# Side-chain swaps in a minibinder against ferritin

The target is ferritin from Gammaproteobacteria.

Target sequence: MLKTDMIDKLNEQMNLELYSSLLYQQMSAWCSYHSFEGAAAFLRRHAQEEMTHMQRLFDYLTDTGSLPRINAIASPFAEYASLDELFRQTYEHEQLINAKK

Starting binder sequence: DEIMTEEEAEFILKALEFIIEFAIYATDKPENDSPESKKIKKEFIDKINKLLEEFIEVIKKNRKKKEILELAKEIMKEIKKFVRKLGQ

Nothing here was measured: both the structures and the effects on binding are computed predictions.

## Round 1: L16A and M76D

Predicted binding strength for the L16A/M76D variant is lower than for the starting design, which remains the incumbent. In the binder, L16 on helix 1 and M76 on helix 3 both lie against the target's Y91, and M76 also reaches its F87. The variant cannot be placed reliably on the target. Shortening one hydrophobic side chain and giving the other a charge probably leaves these rings poorly covered, though either swap could be responsible.

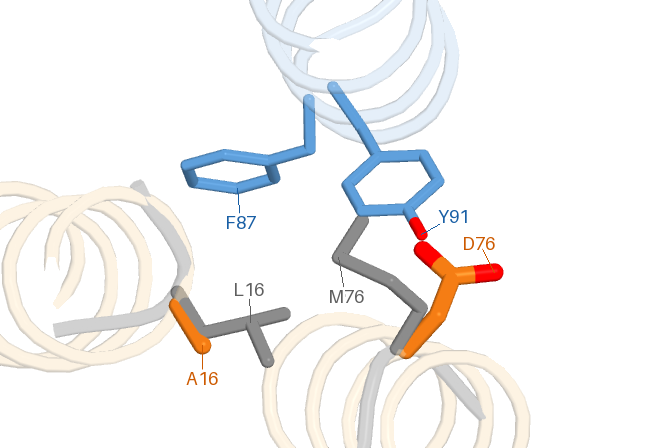
L16A and M76D, overlaid on the earlier pose near target F87 and Y91, with old side chains gray, new ones orange and target residues blue. In every panel, a dashed line is a polar contact in that particular model; only those that persist from model to model count as bonds in the text.

## Round 2: A23L and Y25F

Together, A23L and Y25F decrease the binder's predicted affinity, and both are discarded. On helix 1, A23 meets the target's F87 and Y25 rests on its F42. No dependable pose emerges for the variant. Leucine may be too bulky for the alanine's place, or the tyrosine hydroxyl may matter; this round cannot separate the two.

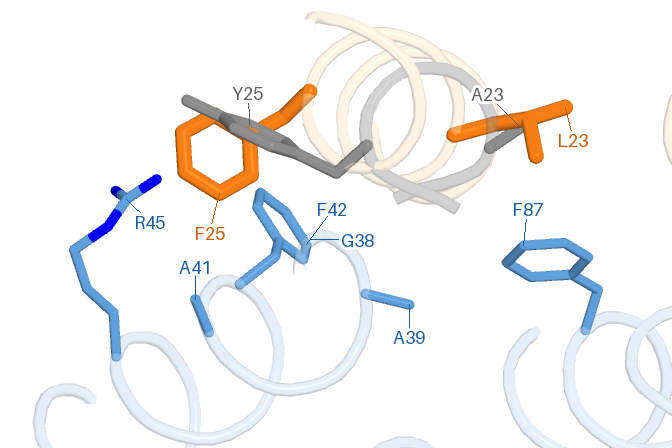
A23L and Y25F, with target residues including F42, R45 and F87.

## Round 3: F18D

What F18D produces, in the prediction, is weaker binding, so the incumbent stands. The binder's F18, on helix 1, nestles among Y24, F42, H46 and T90 of the target. With aspartate there, the binder's position becomes uncertain. A short, charged side chain is presumably a poor substitute for a ring in such aromatic surroundings, where it would have to shed water with little compensation.

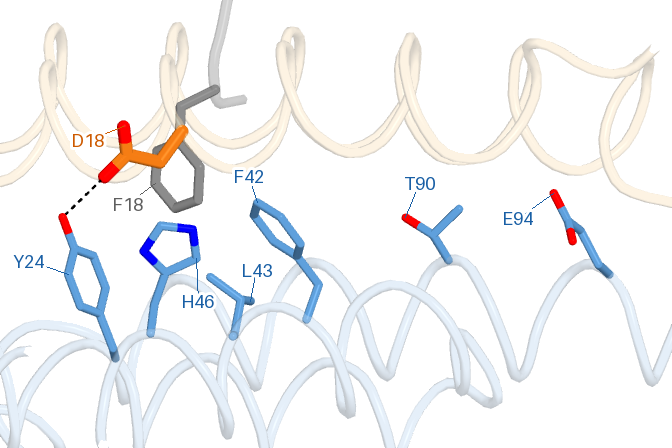
F18D, with target residues including Y24, F42, H46 and T90.

## Round 4: A23M

Modelled binding strength for the A23M variant falls below the incumbent's, and alanine stays. Its contact with the target's F87 gives way to an unresolved pose. Since the leucine-containing variant of round 2 also fares worse, the likely reading is that binder position 23 has little room, even for a flexible hydrophobic side chain.

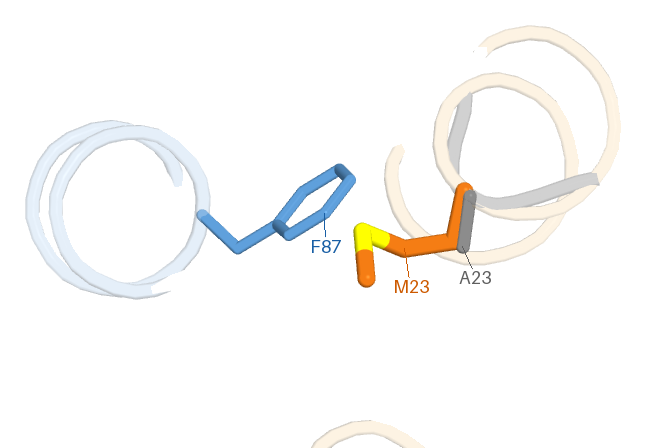
A23M, overlaid on the earlier pose beside target F87.

## Round 5: F22Y

The F22Y swap decreases the computed affinity for ferritin and is not kept. The binder's F22, on helix 1, occupies a hydrophobic pocket lined by the target's A39, F42, L43, L86 and F87. The tyrosine variant finds no convincing placement. Its added hydroxyl may crowd the pocket or be buried without a hydrogen-bonding partner.

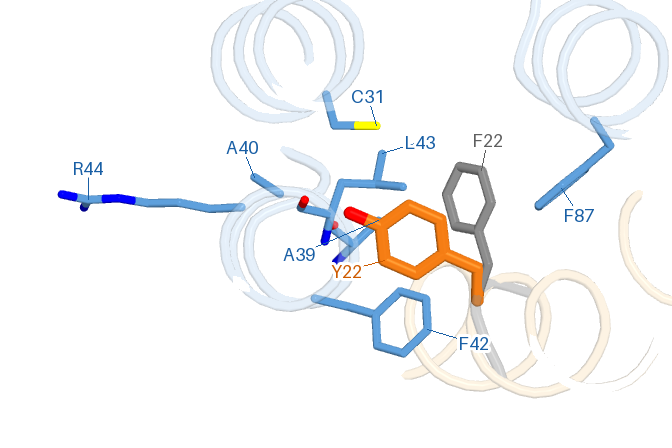
F22Y, overlaid on the earlier pose among target residues including A39, F42, L43 and F87.

## Round 6: I19V

I19V produces much tighter predicted binding and gives a new incumbent. On binder helix 1, I19 touches the target's F87, T90 and Y91; valine keeps the aromatic partners and lets go of T90. Along the same helix, A15 gains contact with target Y91. Binder F11 leaves target E94, I97 and K101, meets A99 and forms a backbone hydrogen bond to N98. These shifts suggest that removing a methylene group lets the whole helix seat better.

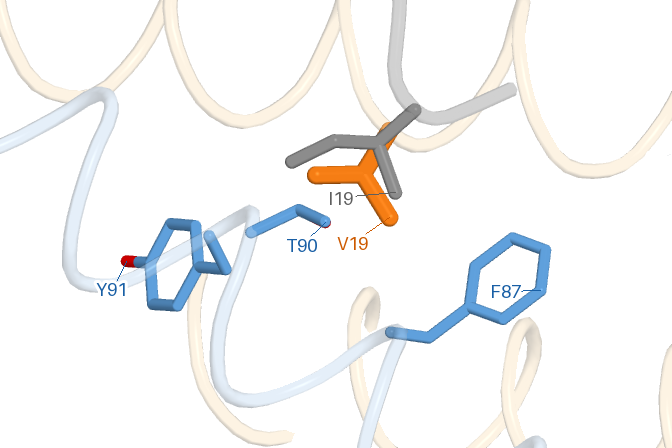
I19V beside target F87, T90 and Y91.

## Round 7: F11Q and K29V

Binding strength for the F11Q/K29V variant is predicted to exceed the incumbent's, and both swaps are carried forward. The binder's Q11 retains the backbone hydrogen bond to target N98 and adds a bond to that residue's backbone, although it loses contact with A99. In a binder loop, K29 has no lasting partner, whereas V29 just grazes target G38. The amide plausibly suits its polar neighbor, but neither swap can be credited alone.

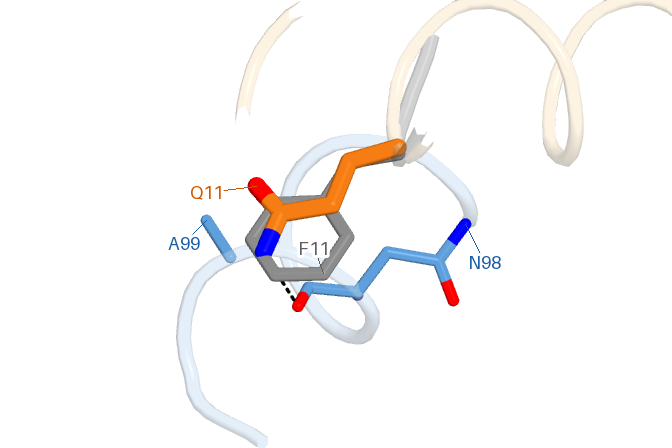
F11Q beside target N98 and A99.

## Round 8: V83L

Within the binder, V83L increases the expected affinity and joins the incumbent. Valine at this helix 3 position contacts the target's L83 and F87; leucine keeps F87 and exchanges target L83 for D84. Its longer reach may fit this surface better, and leucine is generally more comfortable than valine in a helix.

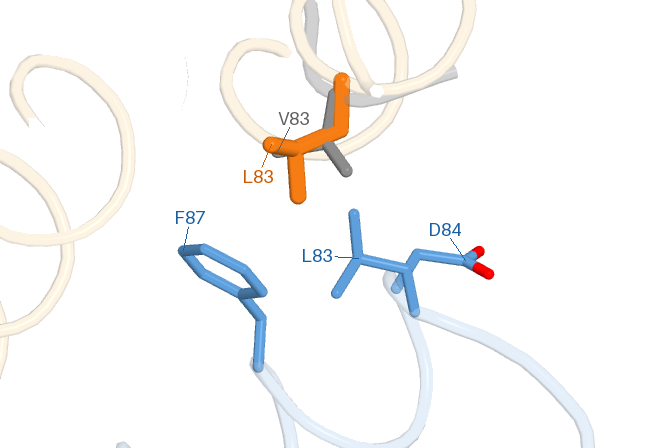
Binder swap V83L beside the target's L83, D84 and F87.

## Round 9: K80I

What K80I produces is essentially unaltered predicted binding, and lysine is retained. The binder's K80, on helix 3, lies against the target's D84 and forms a salt bridge with it. Isoleucine preserves the contact without the charge pairing. The bridge therefore seems to contribute little on balance, as is common where water competes for the charged groups.

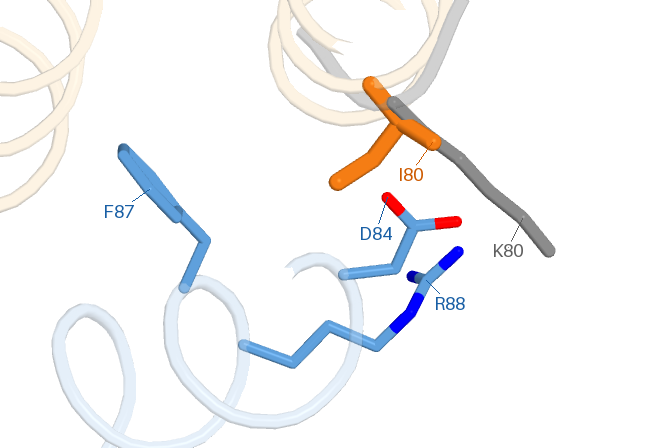
K80I near target D84, F87 and R88.

## Round 10: V19Y and F22M

Computed binding strength for the V19Y/F22M variant is far lower than for the incumbent, and neither swap survives. Binder V19 sits against target F87 and Y91, while F22 fills its pocket, now also touching target T90. The variant has no trustworthy pose. Tyrosine may overfill a site where valine outperforms even isoleucine, and methionine lacks the broad face of a ring; their separate costs are unknown.

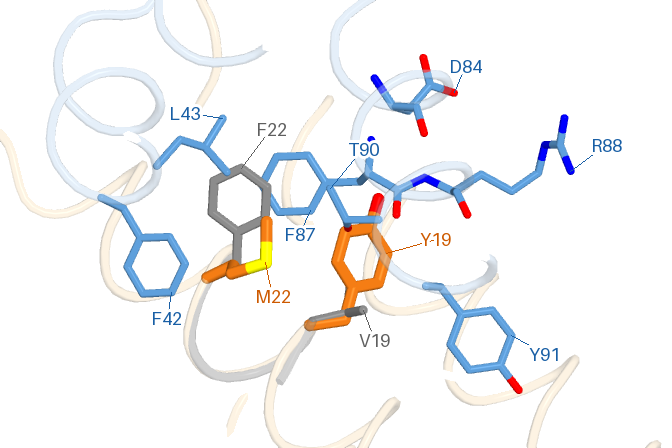
V19Y and F22M, overlaid on the earlier pose near target residues including F42, L43, F87 and Y91.

## Round 11: V29K and A72G

The V29K and A72G swaps sharply decrease predicted affinity, leaving the incumbent in place. Restoring the binder's loop lysine removes the faint contact with target G38, while G72 on helix 3 skims target Y91 much as alanine does. Elsewhere, binder V19 loses target F87, I79 gains it, and Y25 reaches target R45. These changes hardly explain so large a drop. Glycine may destabilize the helix, but it is not tested alone.

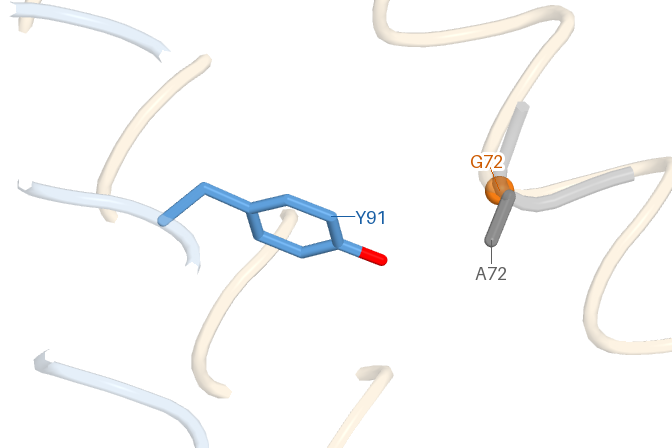
A72G beside target Y91.

## Round 12: Q11R

Q11R leaves modelled binding about where it is, so glutamine stays. Binder Q11 contacts the target's N98 and A99 in the incumbent and makes hydrogen bonds with N98. Arginine touches the same residues without those bonds. The even outcome suggests that the bonds are dispensable and that this position tolerates a long, charged side chain.

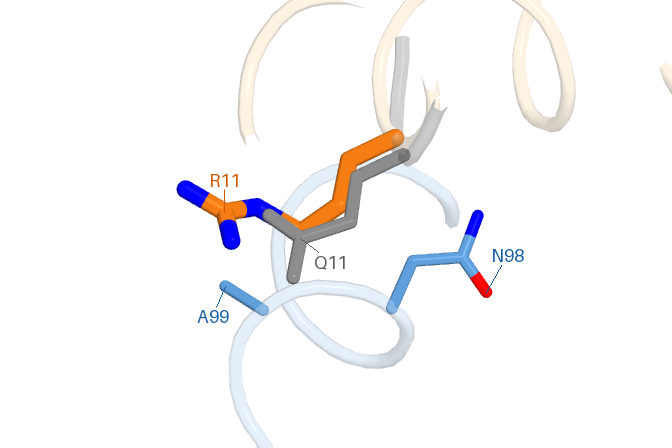
Q11R beside target N98 and A99.

## Round 13: L16F and K80E

Predicted binding strength for the L16F/K80E variant lies far below the incumbent's, and the pair is dropped. Binder F16 contacts target Y91, as leucine does. E80 still lies against target D84, but its salt bridge is with target R88. Placing like charges together may cost more than the new bridge returns, or the larger ring may fit awkwardly. The contacts do not settle which.

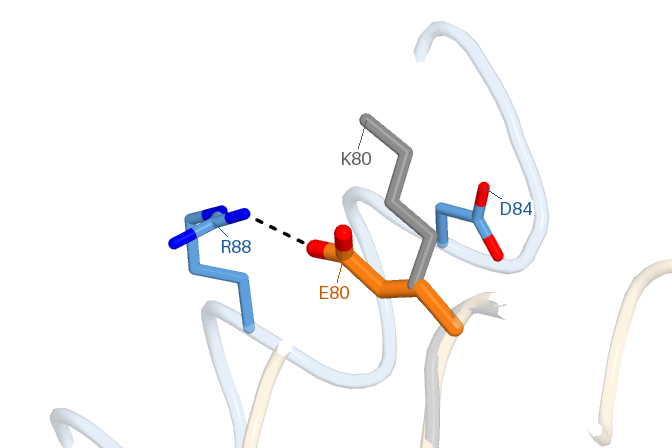
K80E with target D84 and R88.

## Round 14: F22M and Y25D

F22M with Y25D decreases the binder's computed affinity, and the incumbent is unchanged. M22 keeps the target's F42, L43, F87 and T90 but misses A39 and L86. D25 remains against target F42 and adds a salt bridge to R45. Nearby, binder F18 and V19 gain target T90, and target F87 trades binder V19 for I79. The new bridge may fail to offset an underfilled pocket, although removing either ring could contribute.

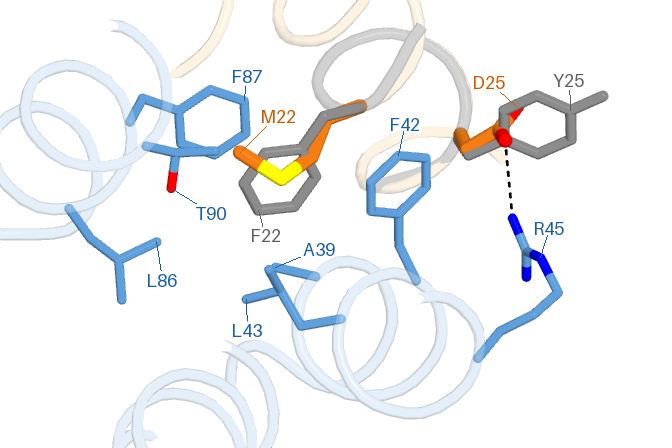
F22M and Y25D, with target residues including A39, F42, R45 and L86.

## Round 15: A15I and F22W

What A15I and F22W produce is much weaker predicted binding, and neither is adopted. On binder helix 1, I15 touches the same target residues as alanine: Y91, E94 and Q95. W22 keeps most of the pocket but loses target A39. Other binder residues give up partners too: F18 loses target Y24, E21 loses F42, and Q11 loses its backbone hydrogen bond to N98. Extra bulk at either position may be pushing the helix out of place.

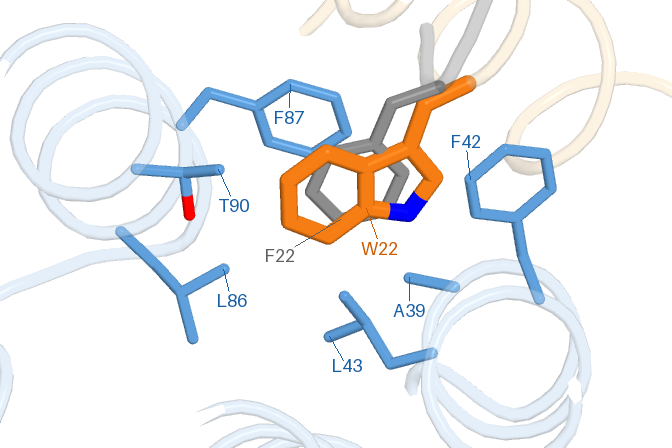
F22W among target A39, F42, L43, L86, F87 and T90.

## Round 16: Q11A and K81D

Binding strength for the Q11A/K81D variant is expected to be higher than for the incumbent, which it replaces. Binder A11 retains contact with target N98 and A99 and the backbone hydrogen bond to N98, giving up glutamine's additional bond. Position 81, on binder helix 3, has no persistent target contact before or after. Binder I12, F18 and I79 gain contacts with target Q95, T90 and F87 respectively, while binder R84 loses its salt bridge to target D84. Alanine may favor the helix and aspartate may act indirectly, but their effects are not separated.

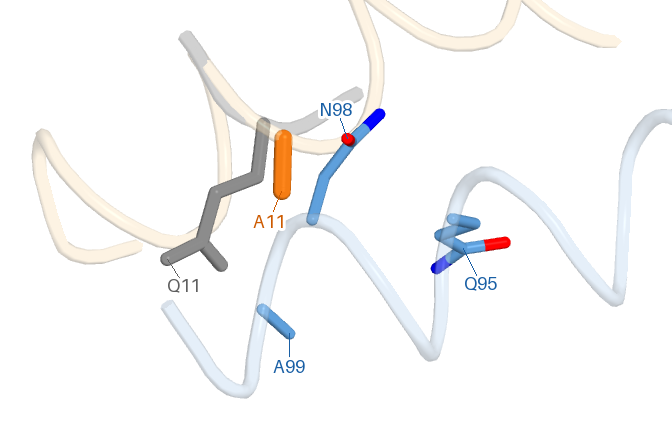
Q11A near target Q95, N98 and A99.

## The resulting design

The best design overall comes from round 16 and differs from the start by F11A, I19V, K29V, K81D and V83L. It has a confidently modelled interface and is predicted to bind far better than the starting binder.

Final binder sequence: DEIMTEEEAEAILKALEFVIEFAIYATDVPENDSPESKKIKKEFIDKINKLLEEFIEVIKKNRKKKEILELAKEIMKEIKDFLRKLGQ

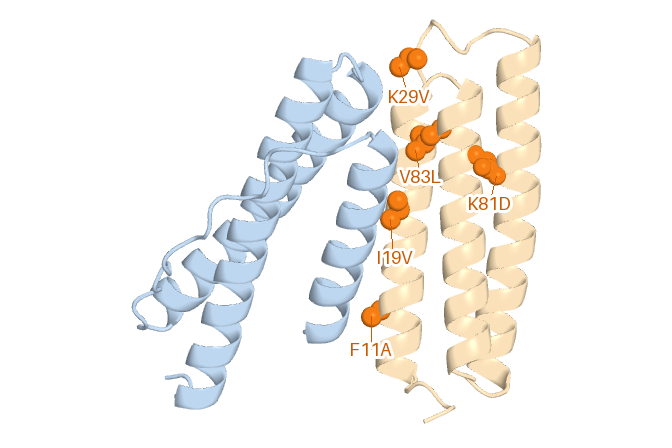
The whole final complex, with the target pale blue, the binder pale orange and side chains that differ from the start as orange spheres.

## What this target wants from a binder

The predictions favor closely fitted hydrophobic contact with the target's F42, F87 and Y91, supplied mainly by binder helix 1. They favor phenylalanine at binder position 18, among target Y24, F42 and H46, and at 22, in the pocket bounded by target A39, L43 and L86. Small side chains suit the positions nearby: valine at 19, alanine at 23 and, less certainly, alanine at 15. From helix 3, the binder's L83 is preferred to valine against target F87. Binder L16, Y25 and M76 also cover the target's rings and seem worth retaining, though they change only in paired swaps.

The polar contacts appear more forgiving. Binder position 11 accommodates alanine, glutamine or arginine, and position 80 takes lysine or isoleucine. The predictions argue against aspartate at 18, tyrosine at 22 and added bulk at 23. On weaker evidence from paired swaps, they also disfavor methionine or tryptophan at 22, tyrosine at 19, glycine at 72 and glutamate at 80. Throughout, they favor preserving the hydrophobic fit over adding a salt bridge.